The target is a nucleotidyltransferase domain-containing protein from Eubacteriales, or possibly one domain of it. The site covers a helix, the loop that follows it, a short strand and a separate acidic loop.

Target sequence: MNVNSFNKEIDYIKKQLIEKFNPKEIILFGSVAKGIFREDSDIDLCIIKDTMNKRELLTNIYVNIESNIPFDLVLYTNEEWNNCINDKSSFAYSIINTGVKIYG

The binder is a nanobody (VHH) with this starting sequence: EVQLVESGGGLVQAGGSLRLSCAASGFTSGLRNMGWYRQAPGKQRVVVASIFGEGITYYPDSVKGRFTISRDNAKNTVYLQMNSLKPEDTAVYYCAKIPSVRNPEGNHWGQGTQVTVSS

Predicted structure:
Amino acid sequence: MNVNSFNKEIDYIKKQLIEKFNPKEIILFGSVAKGIFREDSDIDLCIIKDTMNKRELLTNIYVNIESNIPFDLVLYTNEEWNNCINDKSSFAYSIINTGVKIYG
Amino acid sequence: EVQLVESGGGLVQAGGSLRLSCAASGFTSGLRNMGWYRQAPGKQRVVVASIFGEGITYYPDSVKGRFTISRDNAKNTVYLQMNSLKPEDTAVYYCAKIPSVRNPEGNHWGQGTQVTVSS
Repeated sequence: MNVNSFNKEIDYIKKQLIEKFNPKEIILFGSVAKGIFREDSDIDLCIIKDTMNKRELLTNIYVNIESNIPFDLVLYTNEEWNNCINDKSSFAYSIINTGVKIYG
Repeated sequence: EVQLVESGGGLVQAGGSLRLSCAASGFTSGLRNMGWYRQAPGKQRVVVASIFGEGITYYPDSVKGRFTISRDNAKNTVYLQMNSLKPEDTAVYYCAKIPSVRNPEGNHWGQGTQVTVSS
């Protein structure tokens, strides 16, 4: 698996996310965002989208998004995101400072 | 070398229970997105349980409430607890590391374990 294959798959996942779920923001993070690629690397995506039920939304995304590479999701509402990115100990702080915004 | 080895299958009476195990080796990224599939004679292989990050799980209506998938990342093992088994659950059960639920292309598959439910 090379850089171009990961980039194509990220774009494929992104297009489906936008079309089917209309998120406010998508951020690529983790090893792939840092340019570190292994054959078994997952695509790590942070989604910012308001919802009344985060667990239900995550389940629907996992069930309805097609991919040839495993992907993992972290979901924040806007309020959660804005609160968490100011806390240096939070996972969101790490994502915003090391990730790559790919939509929004 | 990536390997998935299922175990725990066998013959069980209707209404009974079985717990399947899937031992994984050779993965460096862990067992985040995993699934159990089954194939009855003459039928296509179909999903019966999936597990993702944050404890997110998915079950089709045919097994919802009876089957439970779980994962122990420390042991690199995925489990399928099957309760209230019916003769129509008779199939070969496969463990898979999945890229997505509905796209089996690219799955790493185990060899399968037979489950036979007698009436």

All structures and effects on binding here are computed rather than measured, and they may be mistaken. Residues are numbered sequentially along each chain, not by an antibody scheme.

In the starting model, the binder's CDR1 uses T28 and S29 to hydrogen-bond to target D40, R32 to form a salt bridge with target D72, and N33 to reach the backbone of target F71. CDR2 and its flank lie along the helix, with binder F52 on target Y62, binder I56 on target R55, L58, T59 and Y62, and binder Y58 on target V63. In CDR3, P99, S100 and N103 meet the target loop from E66 to I69. Each step makes one edit to the incumbent, the best design so far, and is judged against it.

Step 1 makes P99V in CDR3, and the design ranks better. Proline rests against target N68 and I69; valine keeps both and extends to P70, so its branched hydrocarbon side chain probably covers this loop more fully. Elsewhere, binder V101 settles on target V63, binder T28 packs against target D40, and binder N33 adds a hydrogen bond to target D72. Binder S100 loses its contact with target E66 and its bond to the S67 backbone. P99V is carried forward.

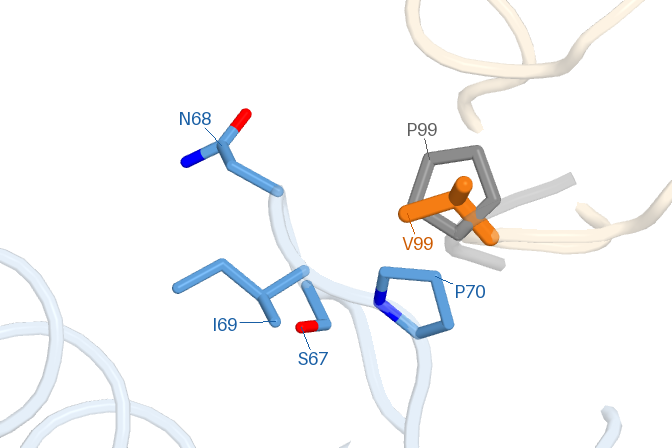
P99V beside target S67, N68, I69 and P70, with the old side chain in gray, the new one in orange and target residues in blue. Here and below, any dashes link polar atoms that lie close in one sampled model; the description keeps to bonds found in a majority of the models.

Step 2, F52W in CDR2, scores far below the incumbent. Phenylalanine lies against the aromatic side chain of target Y62, whereas the tryptophan variant cannot be placed reliably on the target. The larger indole may not fit beside the helix, though there are no dependable contacts to confirm that.

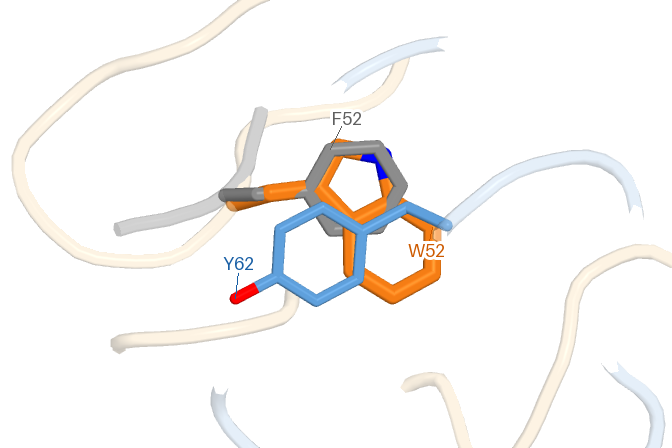
F52W shown with target Y62.

In step 3, S100K in CDR3 is predicted to weaken binding greatly. In this incumbent, serine only grazes target I65, E66 and S67. Lysine packs against S67 and hydrogen-bonds to target N68. In CDR1, binder R32 gains a salt bridge to target D42, while the T28 packing and N33 bond gained in step 1 disappear. A long, charged side chain may be hard to accommodate so close to the loop, even with an acidic residue nearby.

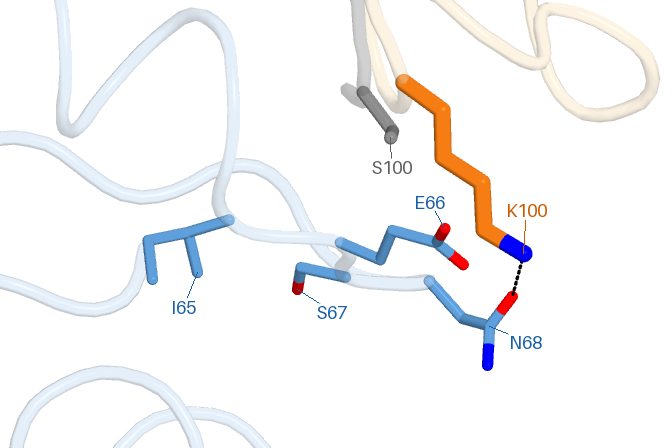
S100K along the target loop residues I65, E66, S67 and N68.

Step 4 tries E54M in CDR2, which is predicted to be harmless but brings no clear gain. Glutamate makes only glancing contact with target R55 and V74, and methionine just brushes R55. Exchanging a charge for a nonpolar chain probably matters little because neither side chain is much engaged. The incumbent keeps E54.

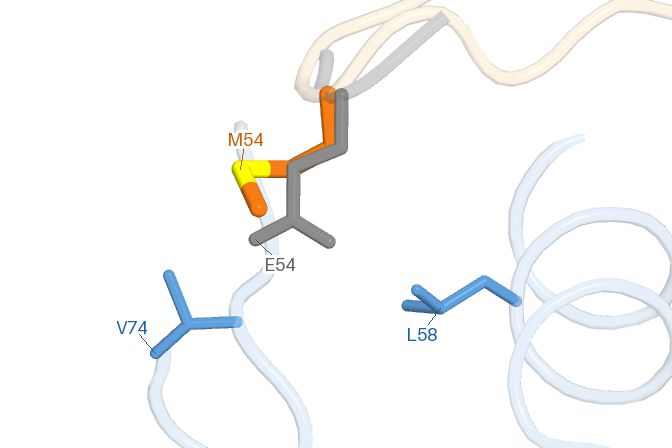
E54M with target L58 and V74.

With R102P in CDR3, step 5 gives a better predicted binder. Arginine contacts target V63, while proline lies across V63, N64, I65 and E66, where the helix runs into the loop. Binder S100 also packs against target E66 and S67 and recovers its hydrogen bond to the S67 backbone. The compact ring seems to suit this corner, and its restricted backbone may help hold CDR3 in place. The incumbent now carries P99V and R102P.

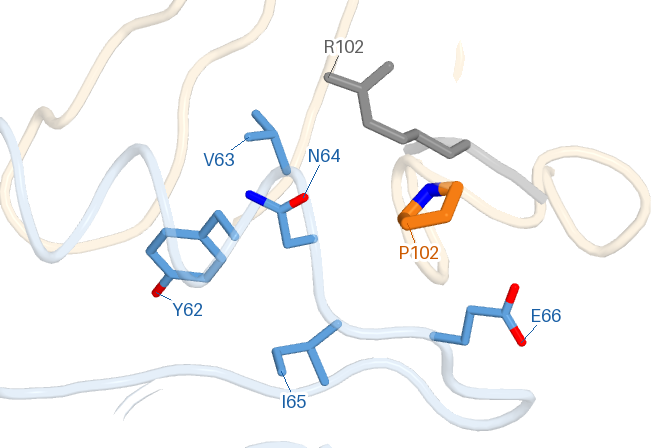
R102P next to target Y62, V63, N64, I65 and E66.

Step 6 introduces N33H in CDR1 and ranks about level with the incumbent. Histidine preserves asparagine's hydrogen bond to the backbone of target F71, bonds to target D72 and leans on target Y62. Binder E54 also gains a hydrogen bond to Y62. The added contacts bring no evident benefit, perhaps because polar groups must give up water to make them. N33 stays.

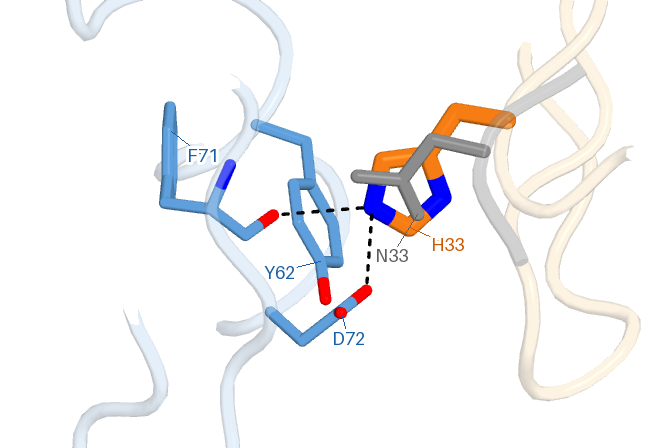
N33H among target Y62, F71 and D72.

At step 7, F52I ranks far worse. Isoleucine still touches target Y62, but binder I56 comes away from target R55. New packing of binder V101 on target Y62 and binder T28 on target D40 does not compensate. Hydrophobicity alone appears insufficient at position 52, where a branched aliphatic group cannot offer tyrosine the flat surface of a phenyl ring.

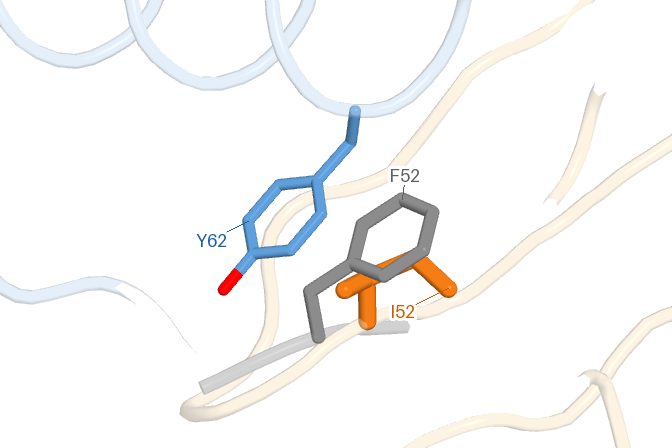
F52I beside target Y62.

Step 8, V99H, is predicted to be harmful. Histidine retains valine's contacts with target N68 and P70 and adds a hydrogen bond to the N68 backbone, but it loses target I69. This suggests that a close nonpolar fit against the loop is worth more here than an extra polar interaction.

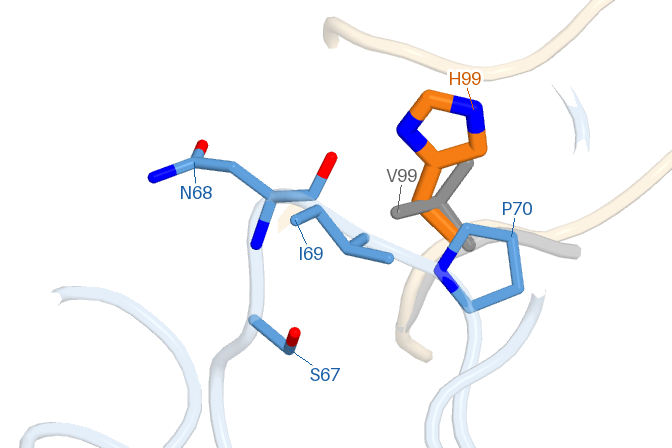
V99H with target S67, N68, I69 and P70.

In step 9, V99M scores below the incumbent. Methionine also reaches target N68 and P70 while missing I69, although binder I56 gains contact with target Y62. Since methionine is nonpolar, shape is the likelier issue. Both larger replacements lose I69, the original proline lacks P70, and only valine spans the whole stretch.

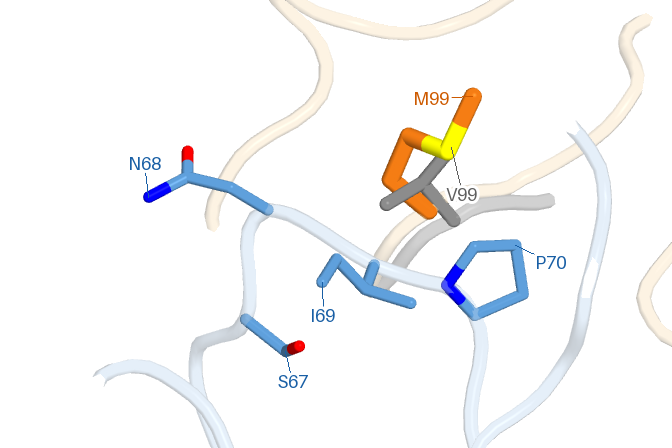
V99M against the target loop from S67 to P70.

Step 10 makes P102V and yields a poorer predicted binder. Valine holds on to target N64 and E66 but gives up proline's contacts with V63 and I65. Binder S100 also loses its hydrogen bond to the backbone of target S67. In this background, the ring appears to seat CDR3 against the end of the helix better than an open side chain of similar size.

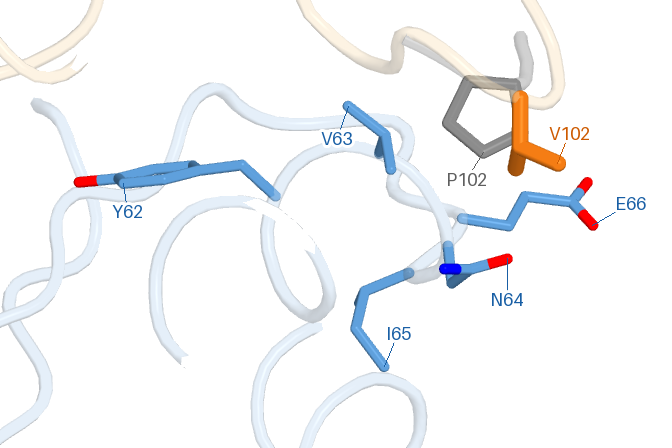
P102V alongside target Y62, V63, N64, I65 and E66.

S100N, in step 11, is predicted to be very harmful. Like serine, asparagine sits against target E66 and S67 and hydrogen-bonds to the S67 backbone, so the contacts do not explain the drop. Taken with the lysine result, it may mean that position 100 has little room for anything larger than serine.

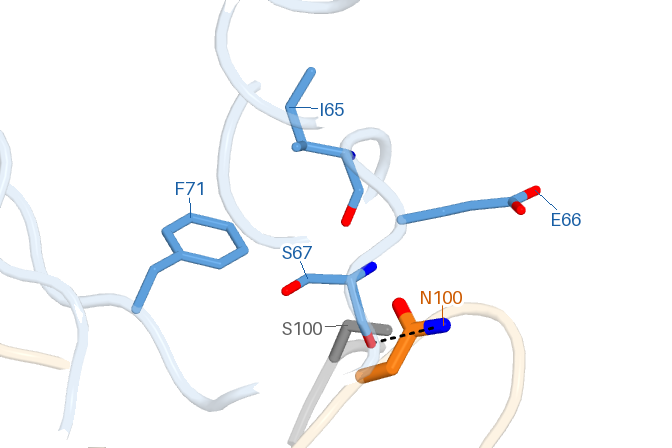
S100N with target I65, E66, S67 and F71.

Step 12 tests F52S, which ranks far below the incumbent. The variant has no trustworthy docked arrangement, so its contacts cannot be read. A small polar serine removes the ring that lies against target Y62, and that plausibly deprives CDR2 of an anchor on the helix.

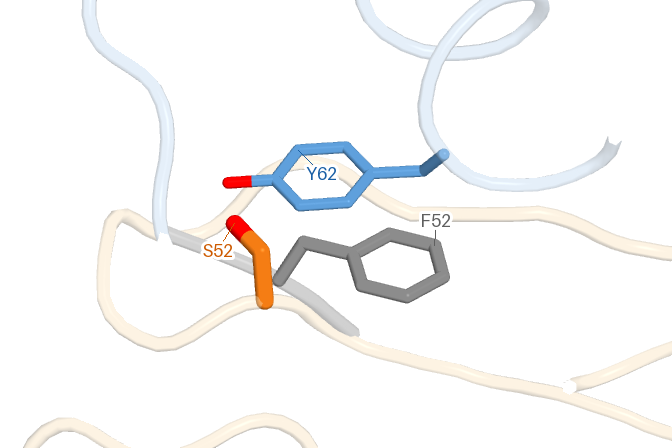
F52S laid onto the earlier design's pose, with target Y62.

In step 13, L31T in CDR1 is predicted to strengthen binding. Neither leucine nor threonine makes a lasting contact with the target. Nearby, binder T28 loses a hydrogen bond to target D40, and binder R32 loses its packing and salt bridge with target D72. These changes do not account for the gain. A smaller, more polar residue might favor a different CDR1 conformation, but that is conjecture. L31T joins P99V and R102P in the incumbent.

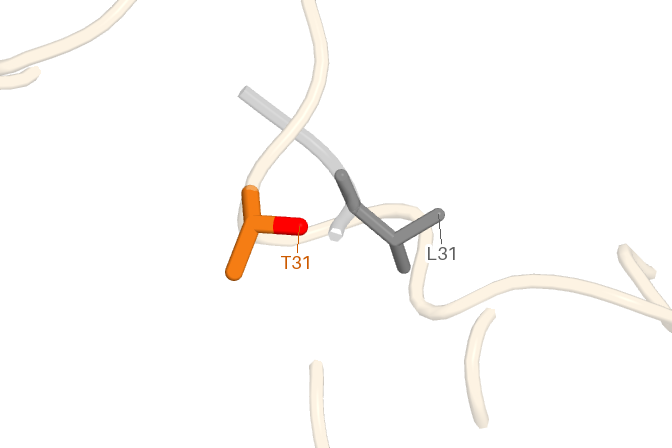
L31T, with no target residue close enough to be drawn.

Step 14, S100G, leaves predicted binding about unchanged. Glycine gives up serine's packing against target E66 and S67 and its bond to the S67 backbone, keeping only a faint touch on S67. Binder N103 picks up a hydrogen bond to that backbone, which may offset the loss. Small size seems to matter more at position 100 than the hydroxyl does. The incumbent retains serine.

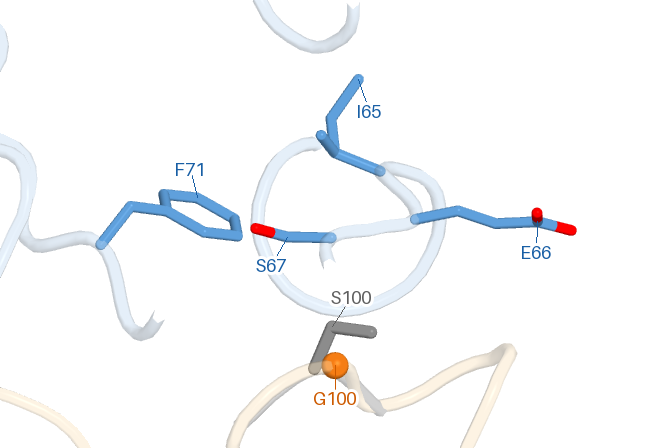
S100G near target I65, E66, S67 and F71.

Step 15 applies P102V to the incumbent that now has T31, and it scores about the same. Of proline's contacts from target V63 to E66, valine keeps only E66. Binder S100 shifts its hydrogen bond from the backbone of target S67 to that of I65. No such replacement appears in step 10, which may explain the milder result here. Proline's advantage over valine thus seems to depend on context. P102 remains in place.

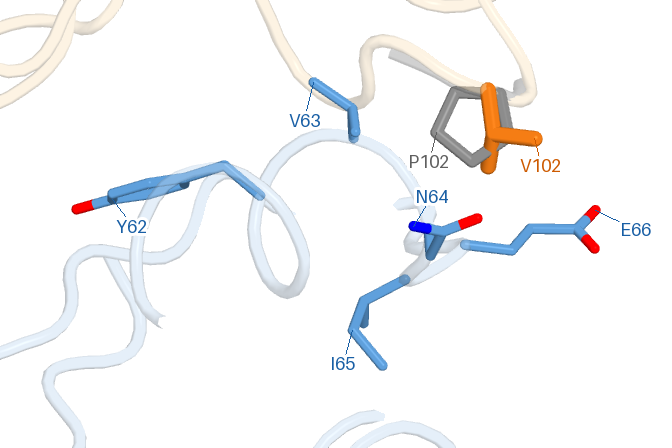
P102V with the target segment from Y62 to E66.

With F52Y, step 16 ranks worse. Tyrosine preserves the aromatic contact with target Y62, but the backbone of binder G55 loses its hydrogen bond to target R55, and binder I56 leaves target T59. Binder S100 gains a bond to the backbone of target I65. The added hydroxyl may nudge CDR2 out of its position along the helix, although the cost is smaller than for isoleucine or serine.

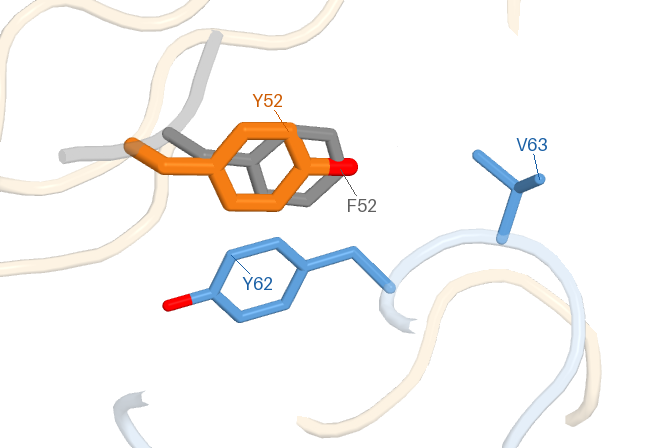
F52Y beside target Y62 and V63.

Step 17 makes F52W on the current incumbent, giving a far poorer predicted binder. This time the variant can be placed, with tryptophan touching target V63 as well as the Y62 that phenylalanine contacts. The broader contact does not itself explain the loss. Together with step 2, the result suggests that the indole is too bulky or poorly shaped for this spot.

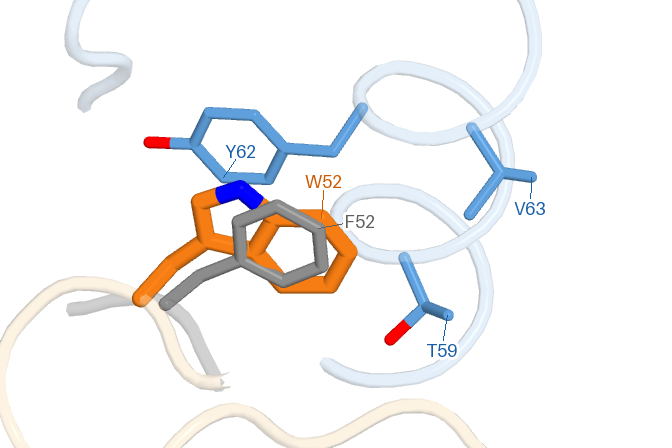
F52W with target T59, Y62 and V63.

The best design overall is the incumbent from step 13, carrying L31T, P99V and R102P. It ranks far better than the start, and its interface is predicted with confidence.

Final sequence: EVQLVESGGGLVQAGGSLRLSCAASGFTSGTRNMGWYRQAPGKQRVVVASIFGEGITYYPDSVKGRFTISRDNAKNTVYLQMNSLKPEDTAVYYCAKIVSVPNPEGNHWGQGTQVTVSS

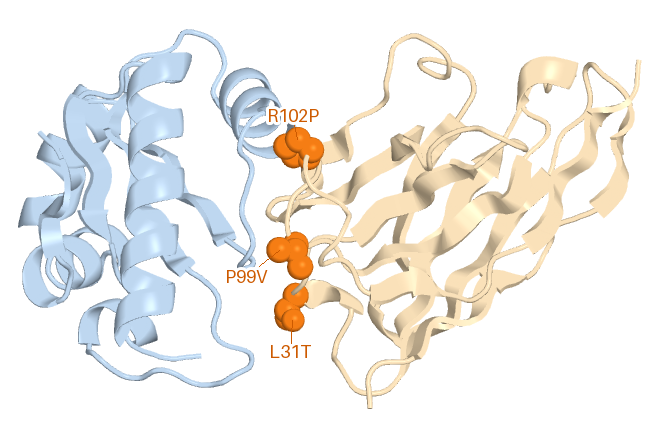
The whole final complex, with the target in pale blue, the binder in pale orange and the side chains that differ from the start as orange spheres.

The predictions favor a binder that fits closely along the target's helix and the loop after it. On the helix, they call for phenylalanine at binder position 52 against target Y62: tyrosine ranks worse, and isoleucine, serine and tryptophan rank far worse. Around it, binder I56 and Y58 together cover target R55, L58, T59 and V63, while the backbones of binder E54 and G55 hydrogen-bond to R55. Of these supporting residues, only E54 is varied, and it tolerates methionine.

Along the loop, the predictions favor compact CDR3 side chains. Valine at 99 spans target N68, I69 and P70. Position 100 does best when small, as serine or glycine. Proline at 102 covers target V63 to E66 and is preferred to arginine, with valine matching it only in the T31 background. In CDR1, threonine is preferred to leucine at 31 despite having no steady target contact, and either asparagine or histidine at 33 can bond to the backbone of target F71. The final model also pairs binder R32 with target D42 and binder N103 with target N68, though neither binder residue is varied.

The edits to avoid, by these predictions, are those that replace the phenyl ring at 52 or add bulk at 99 or 100. Extra hydrogen bonds or wider contact do not rescue such variants, so side-chain size and shape appear to be the better guide on this surface.